Mutating a helical minibinder against an ArsR-type helix-turn-helix protein

The binder covered a largely nonpolar, mostly helical surface of this bacterial protein, with charged residues along its border. The starting design had 65 residues and lay across that surface with two helices.

Target sequence: MPDAEGHPAVDEIELVSVLAALADPLRLEVVQKLLIEAEGAERHCTSFGLPVSKSTRSHHFKVLREAGLIKQVDRGNSRMAQLRRSDIDARFPGLLDAVATAPA

Starting binder: SAEEEMYKRAEKILERVAEITKKELKGLDPEEREKEFKKWQKIEYKILIGYMERELKKEEEEEKQ

Folding the sequences together gives this model.
């Protein structure tokens, strides 16, 4: 069962959900930017520069979170996003490598 | 063949992905929506095939051991 914020457990991460979350240029860009960071890096959700409303940004991160691609963490007044790299690599070895080389 | 079955699996997976993502394209006229959808299917296909080819090669190496 996913946790209270909608983070699926590793064994609950589904390939269809991951691919659906990546079927948007902005969500793909977020994941690709996180992939070039050091593993475990956290970035403020506004730091990706997405040219969308706050509600649309919140929706995009909810989709990524519920697919299991990111973990969101509250840091006081800030909402941080972290790629769940080790979890996705454990479930789908090589998938994130293919994502890293997909067209931007 | 194993390769043919891989491509058939990929097509079925992408069909399920399409069902989920089409609702996000509702604001476009039908022709633009179809064009945009096919663009993302190509990107998704490359990601999925890259992943599946790696798994197929790994399985073939294990069968030869």
């Amino acid at each position: 069962m996913p946790d209270a914020e909608g983070h699926p457990a590793v064994d609950e991460i589904e390939l269809v959900s991951v691919l659906a979350a990546l079927a948007d240029p902005l969500r793909l860009e977020v994941v690709q930017k996180l992939l070039i960071e050091a593993e475990g890096a956290e970035r403020h959700c506004t730091s990706f520069g997405l040219p969308v409303s706050k509600s649309t940004r919140s929706h995009h991160f909810k989709v990524l979170r519920e697919a299991g691609l990111i973990k969101q963490v509250d840091r006081g007044n800030s909402r941080m996003a972290q790629l769940r790299r080790s979890d996705i690599d454990a479930r789908f070895p090589g998938l994130l490598d293919a994502v890293a080389t997909a067209p931007a | 063949s194993a390769e043919e079955e891989m491509y058939k699996r990929a097509e079925k997976i992408l069909e399920r992905v399409a069902e989920i993502t089409k609702k996000e394209l509702k604001g476009l006229d039908p022709e633009e929506r179809e064009k945009e959808f096919k663009k993302w299917q190509k990107i998704e296909y490359k990601i999925l095939i890259g992943y599946m080819e790696r798994e197929l090669k790994k399985e073939e190496e294990e069968e030869k051991q």

All structures and outcomes here were computed, and none was tested at the bench. Each mutant was built on the best design so far, the template, and compared with it.

1. Glu44Arg + Ile47Val changed the binder's second helix, where Glu44 touched target Leu19 and hydrogen-bonded to the Ala23 backbone, and Ile47 lay against target Val99 and Ala102. With both installed, the binder was predicted to be far inferior. It had no reliable pose. A positive charge beside nonpolar residues or a shortened side chain could have been responsible.

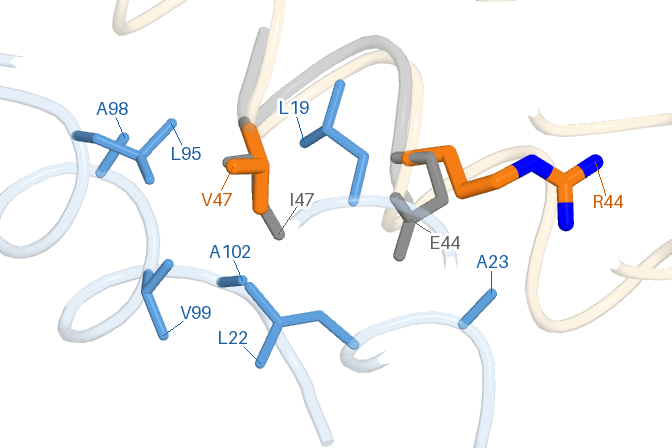
Glu44Arg + Ile47Val near target Leu19, Ala23, Val99 and Ala102, with old side chains gray, new ones orange and target residues blue. Dashes in these pictures mark polar contacts in a single prediction; the description keeps to bonds found in a majority of the models.

2. Val17Met + Glu24Gln altered the first helix. Val17 sat against target Val16, Leu19 and Ala20, while Glu24 paired with target Arg27, close to Asp24. Given these mutations, the binder was expected to bind much worse. Its placement became uncertain, perhaps through crowding by methionine, loss of the salt bridge, or both.

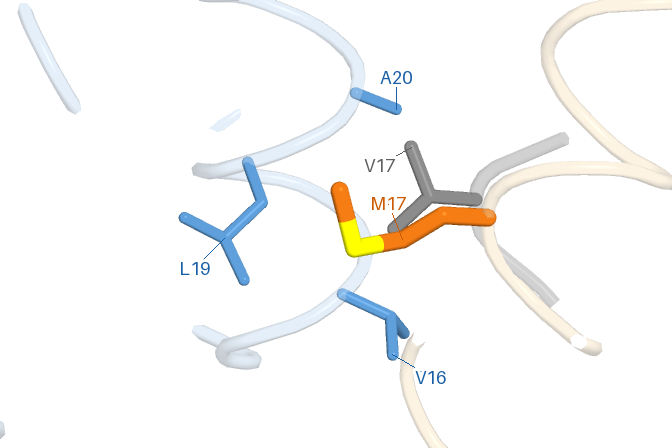
Val17Met beside target Val16, Leu19 and Ala20.

3. Ile47Leu rearranged the side chain touching target Val99 and Ala102. Following this mutation, the complex showed severely impaired predicted binding. Leucine reached target Ala98 and Val99 but left Ala102. The two residues are equal in size and similarly hydrophobic, so shape probably mattered here.

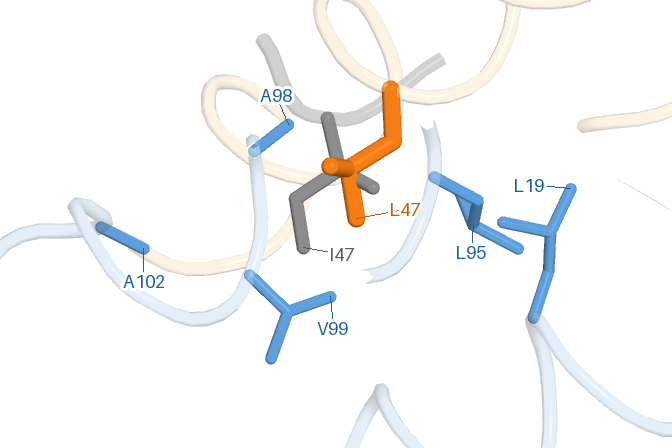
Ile47Leu among target Leu19, Ala98, Val99 and Ala102.

4. Trp40Arg + Glu44Met replaced a ring covering target Ala23, Asp24, Pro25 and Leu28, and the glutamate beside target Leu19 and Ala23. Predicted binding strength grew, and this mutant became the template. Arg40 formed a salt bridge with target Asp24, despite the nearby Arg27. Met44 rested on target Ala23, and binder Ile43 gained contact with Ala23 and Pro25. Either the new charge pair or removing an acid from nonpolar surroundings may have helped.

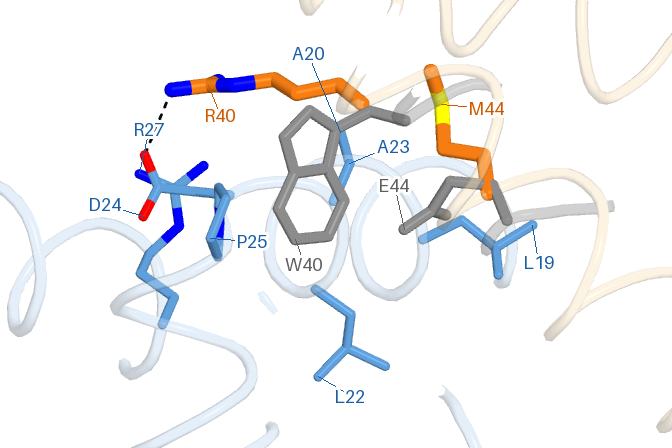
Trp40Arg + Glu44Met near target Leu19, Ala23, Asp24 and Arg27.

5. Lys64Ala shortened a residue at the binder's C-terminal end that had no lasting target contact. The modelled association was about as strong as the template's. Alanine also stayed clear of the target, and although binder Leu48 lost touch with target Leu19, the template was kept.

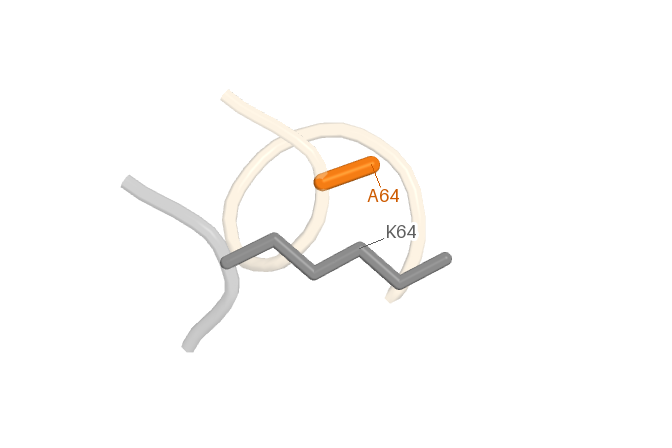
Lys64Ala, with no target residue near enough to draw.

6. Ile43Tyr + Arg54Thr replaced an isoleucine on target Ala23 and Pro25, and an arginine that touched target Gly94 and paired with Asp97. The change seemed to do little in the prediction and was not retained. Tyr43 reached target Leu28, Ala102 and Pro103 and hydrogen-bonded to Gln32, while Thr54 lost contact. A gain and a loss may have cancelled, or neither mattered much.

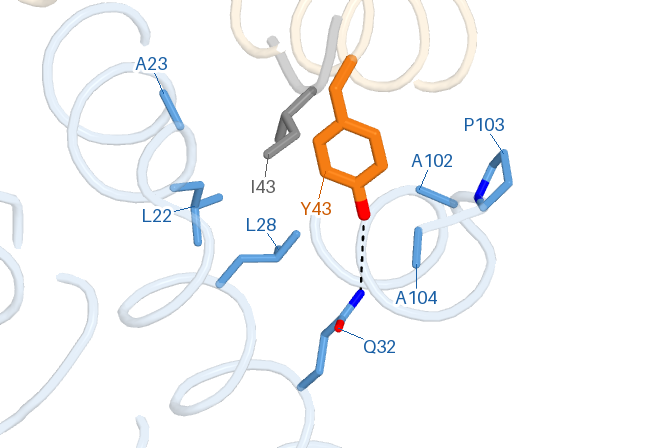
Ile43Tyr near target Leu28, Gln32, Ala102 and Pro103.

7. Arg16Gly + Arg54Gln removed the arginines lying on target Val16 and on target Gly94 and Asp97. The resulting binder was predicted to be roughly equivalent, so the template stood. Gly16 only grazed Val16, and Gln54 kept Gly94 without the salt bridge. Neither arginine appeared essential.

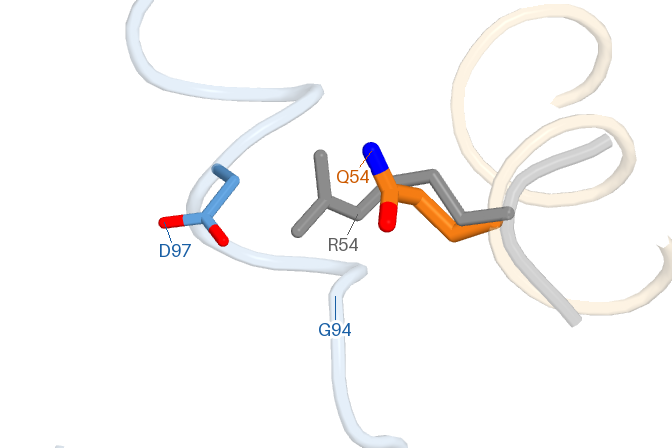
Arg54Gln beside target Gly94 and Asp97.

8. Ile43Met + Leu48Glu changed the residues against target Ala23 and Pro25, and against target Leu19, respectively. With this pair, the binder was expected to bind far worse. No dependable pose emerged. Position 43 had accepted tyrosine, so I suspected the cost of burying a carboxylate against Leu19, though methionine was not tested alone.

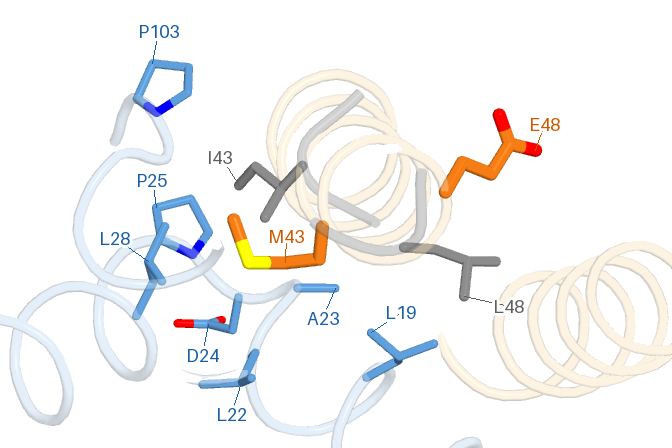
Ile43Met + Leu48Glu laid onto the template's pose, near target Leu19, Ala23 and Pro25.

9. Glu36Gln + Lys46Met neutralized an acid near target Asp24 and a lysine touching target Pro103. Afterward, the complex showed essentially unchanged predicted binding, and the template stayed. Gln36 made no persistent contact, Met46 still touched Pro103, and binder Ile47 picked up target Leu22. Any repulsion between Glu36 and Asp24 was probably minor.

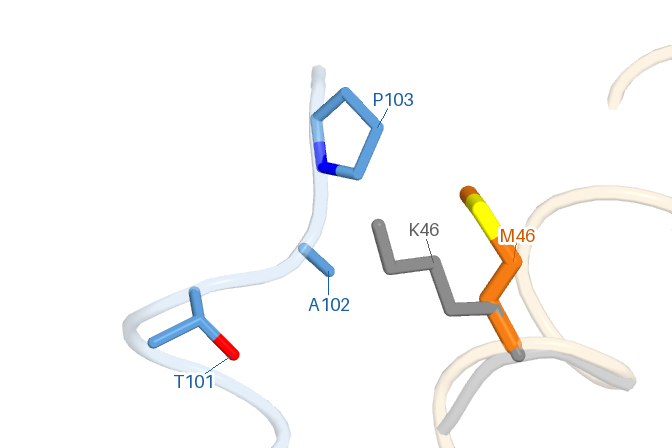
Lys46Met beside target Thr101, Ala102 and Pro103.

10. Glu24Tyr replaced the glutamate that paired with target Arg27 and, in this template, hydrogen-bonded to target His59. Predicted binding strength shrank. Tyrosine touched target Val63 instead, and binder Ile43 slipped off target Ala23. The ring apparently could not repay the lost polar interactions, which suggested that an acid suited this spot despite the nearby target Asp24.

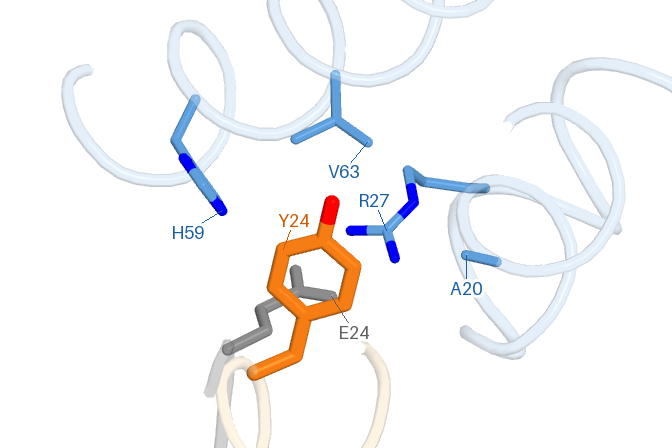
Glu24Tyr among target Arg27, His59 and Val63.

11. Lys46Ala trimmed the lysine on target Pro103. The modelled association was stronger than the template's, and this mutant became the new template. Ala46 still touched Pro103, and binder Ile47 gained target Leu22. Both contacts had also appeared with Met46, without benefit, so they did not explain the result. Alanine's small size or preference for helices may have contributed.

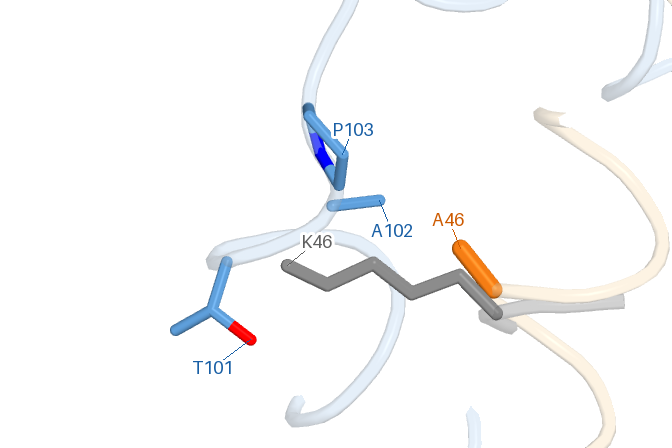
Lys46Ala beside target Thr101, Ala102 and Pro103.

12. Ile20Gly removed the first-helix side chain resting on target Ala20. In the prediction, the change seemed to hurt badly. Glycine made no stable contact, binder Val17 lost target Val16 and Ala20, and binder Glu24 lost its hydrogen bond to target His59. A packing gap and a more flexible helix plausibly loosened this whole stretch.

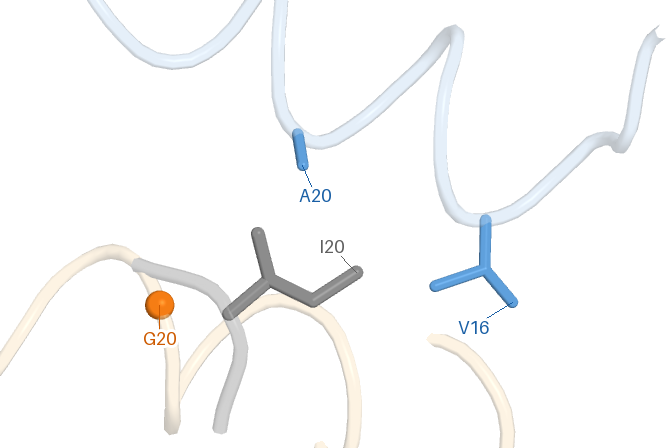
Ile20Gly opposite target Val16 and Ala20.

13. Glu59Ala + Glu62Ala removed two acids late in the second helix, neither in regular contact with the target. With these installed, the binder was predicted to be comparable, and the template was kept. The alanines also stayed off the interface, which probably explained the indifference.

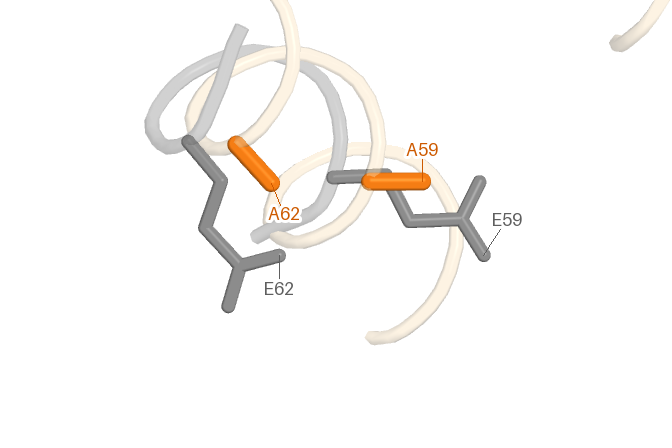
Glu59Ala + Glu62Ala, with no target residue in drawing range.

14. Lys22Arg exchanged a first-helix residue that had no consistent target contact. Given arginine, the binder was expected to bind much as before, leaving the template in place. The new side chain kept the charge and likewise found no partner on the target.

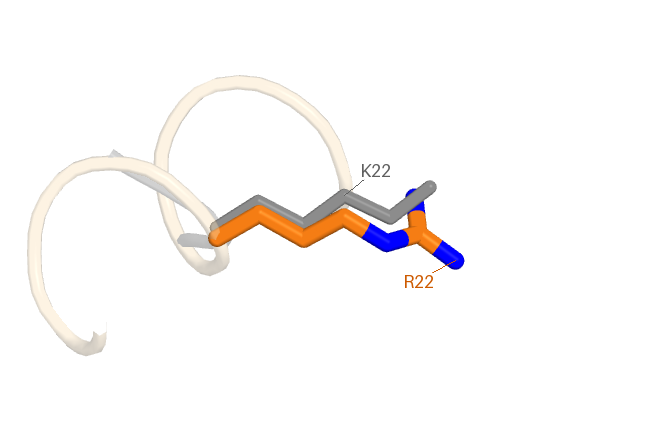
Lys22Arg, with no target residue close enough to show.

15. Arg16Lys + Ile20Leu made conservative swaps at the residues on target Val16 and Ala20, respectively. The complex showed about the same predicted binding, and neither was carried forward. Lys16 kept Val16, while Leu20 touched both Val16 and Ala20. Unlike position 47, position 20 seemed to need nonpolar bulk more than an exact shape.

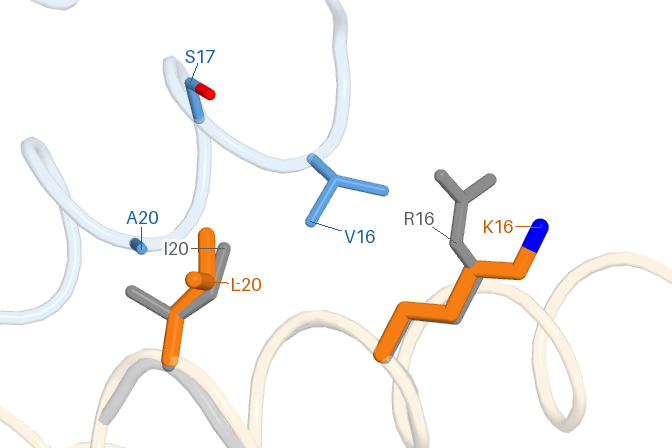
Arg16Lys + Ile20Leu near target Val16, Ser17 and Ala20.

16. Arg40His + Arg54Glu replaced the arginine paired with target Asp24 and the one now lying on target Gly94, Asp97 and Ala98. Predicted binding strength fell. His40 kept target Ala23 and hydrogen-bonded to Asp24, but the salt bridge was gone, and Glu54 lost contact. Neutral residues had been tolerated at 54, so the cause may have been weaker pairing at 40, repulsion between Glu54 and Asp97, or both.

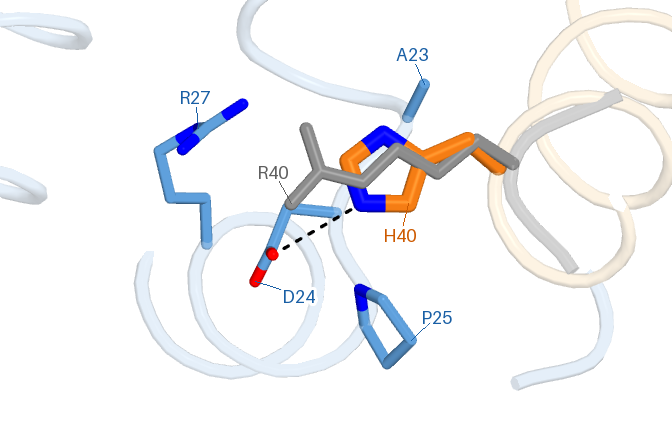
Arg40His near target Ala23, Asp24, Pro25 and Arg27.

17. Arg16Lys + Met44Lys put lysines where the template touched target Val16 and Ala23. The modelled association was far weaker than the template's. Both contacts persisted, so they offered no explanation. Lys16 had been tolerated alongside Leu20, however, which pointed to position 44. As with arginine in the first mutant, a positive charge may have been costly in these nonpolar surroundings.

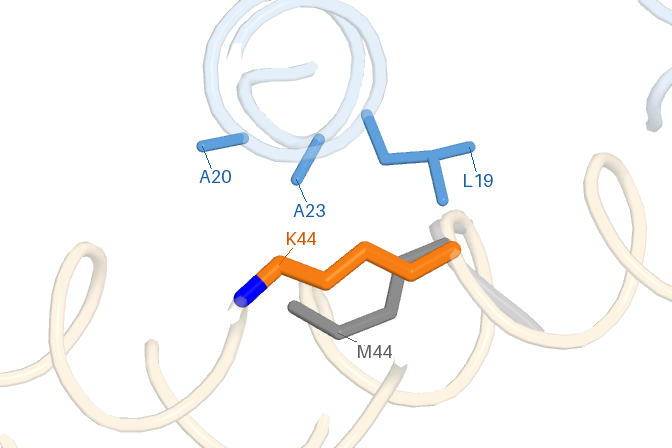
Met44Lys beside target Leu19, Ala20 and Ala23.

18. Ile20Glu + Tyr51Arg replaced the isoleucine on target Ala20 and the ring against target Phe92, Gly94 and Leu95. The change seemed to hurt predicted binding greatly. Glu20 only brushed target Val16 and Ala20. Arg51 kept the ring's partners and hydrogen-bonded to the target Pro93 backbone, while binder Arg54 lost target Ala98. Both mutations put charges against nonpolar surface, and either could have done the damage.

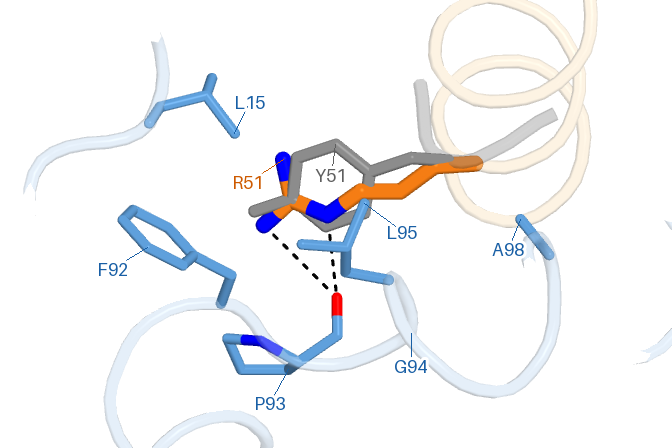
Tyr51Arg among target Phe92, Pro93, Gly94 and Leu95.

The best design was mutant 11, carrying Trp40Arg + Glu44Met + Lys46Ala. It was predicted to bind far better than the starting design, with a confidently modelled interface.

Final binder: SAEEEMYKRAEKILERVAEITKKELKGLDPEEREKEFKKRQKIMYAILIGYMERELKKEEEEEKQ

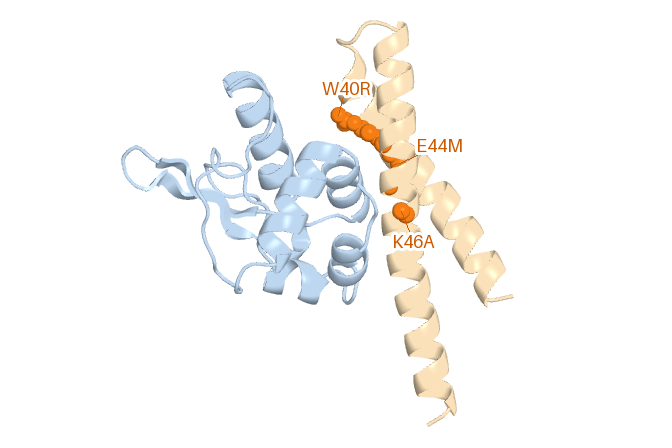
The final complex, with the target pale blue, the binder pale orange and side chains that differ from the start as orange spheres.

Overall, the predictions favored a nonpolar center with matched charges at its rim. On the first helix, that meant isoleucine or leucine at 20 over target Ala20, and Glu24 facing target Arg27 and His59. On the second, it meant isoleucine specifically at 47, against target Leu19, Leu22, Val99 and Ala102, and alanine at 46 beside target Pro103. Arg40 opposite target Asp24 and Met44 on target Ala23 were favored as a pair. Binder Val17, Leu48 and Tyr51 completed the nonpolar cover, though each was only mutated alongside another residue.

Binder positions 16 and 43 appeared more forgiving, as did 54 with neutral replacements, and changes away from the interface offered no predicted gain. The predictions argued against glycine at 20, tyrosine at 24 and leucine at 47 and, less directly, against a positive charge at 44 or any charge at 20, 48 or 51.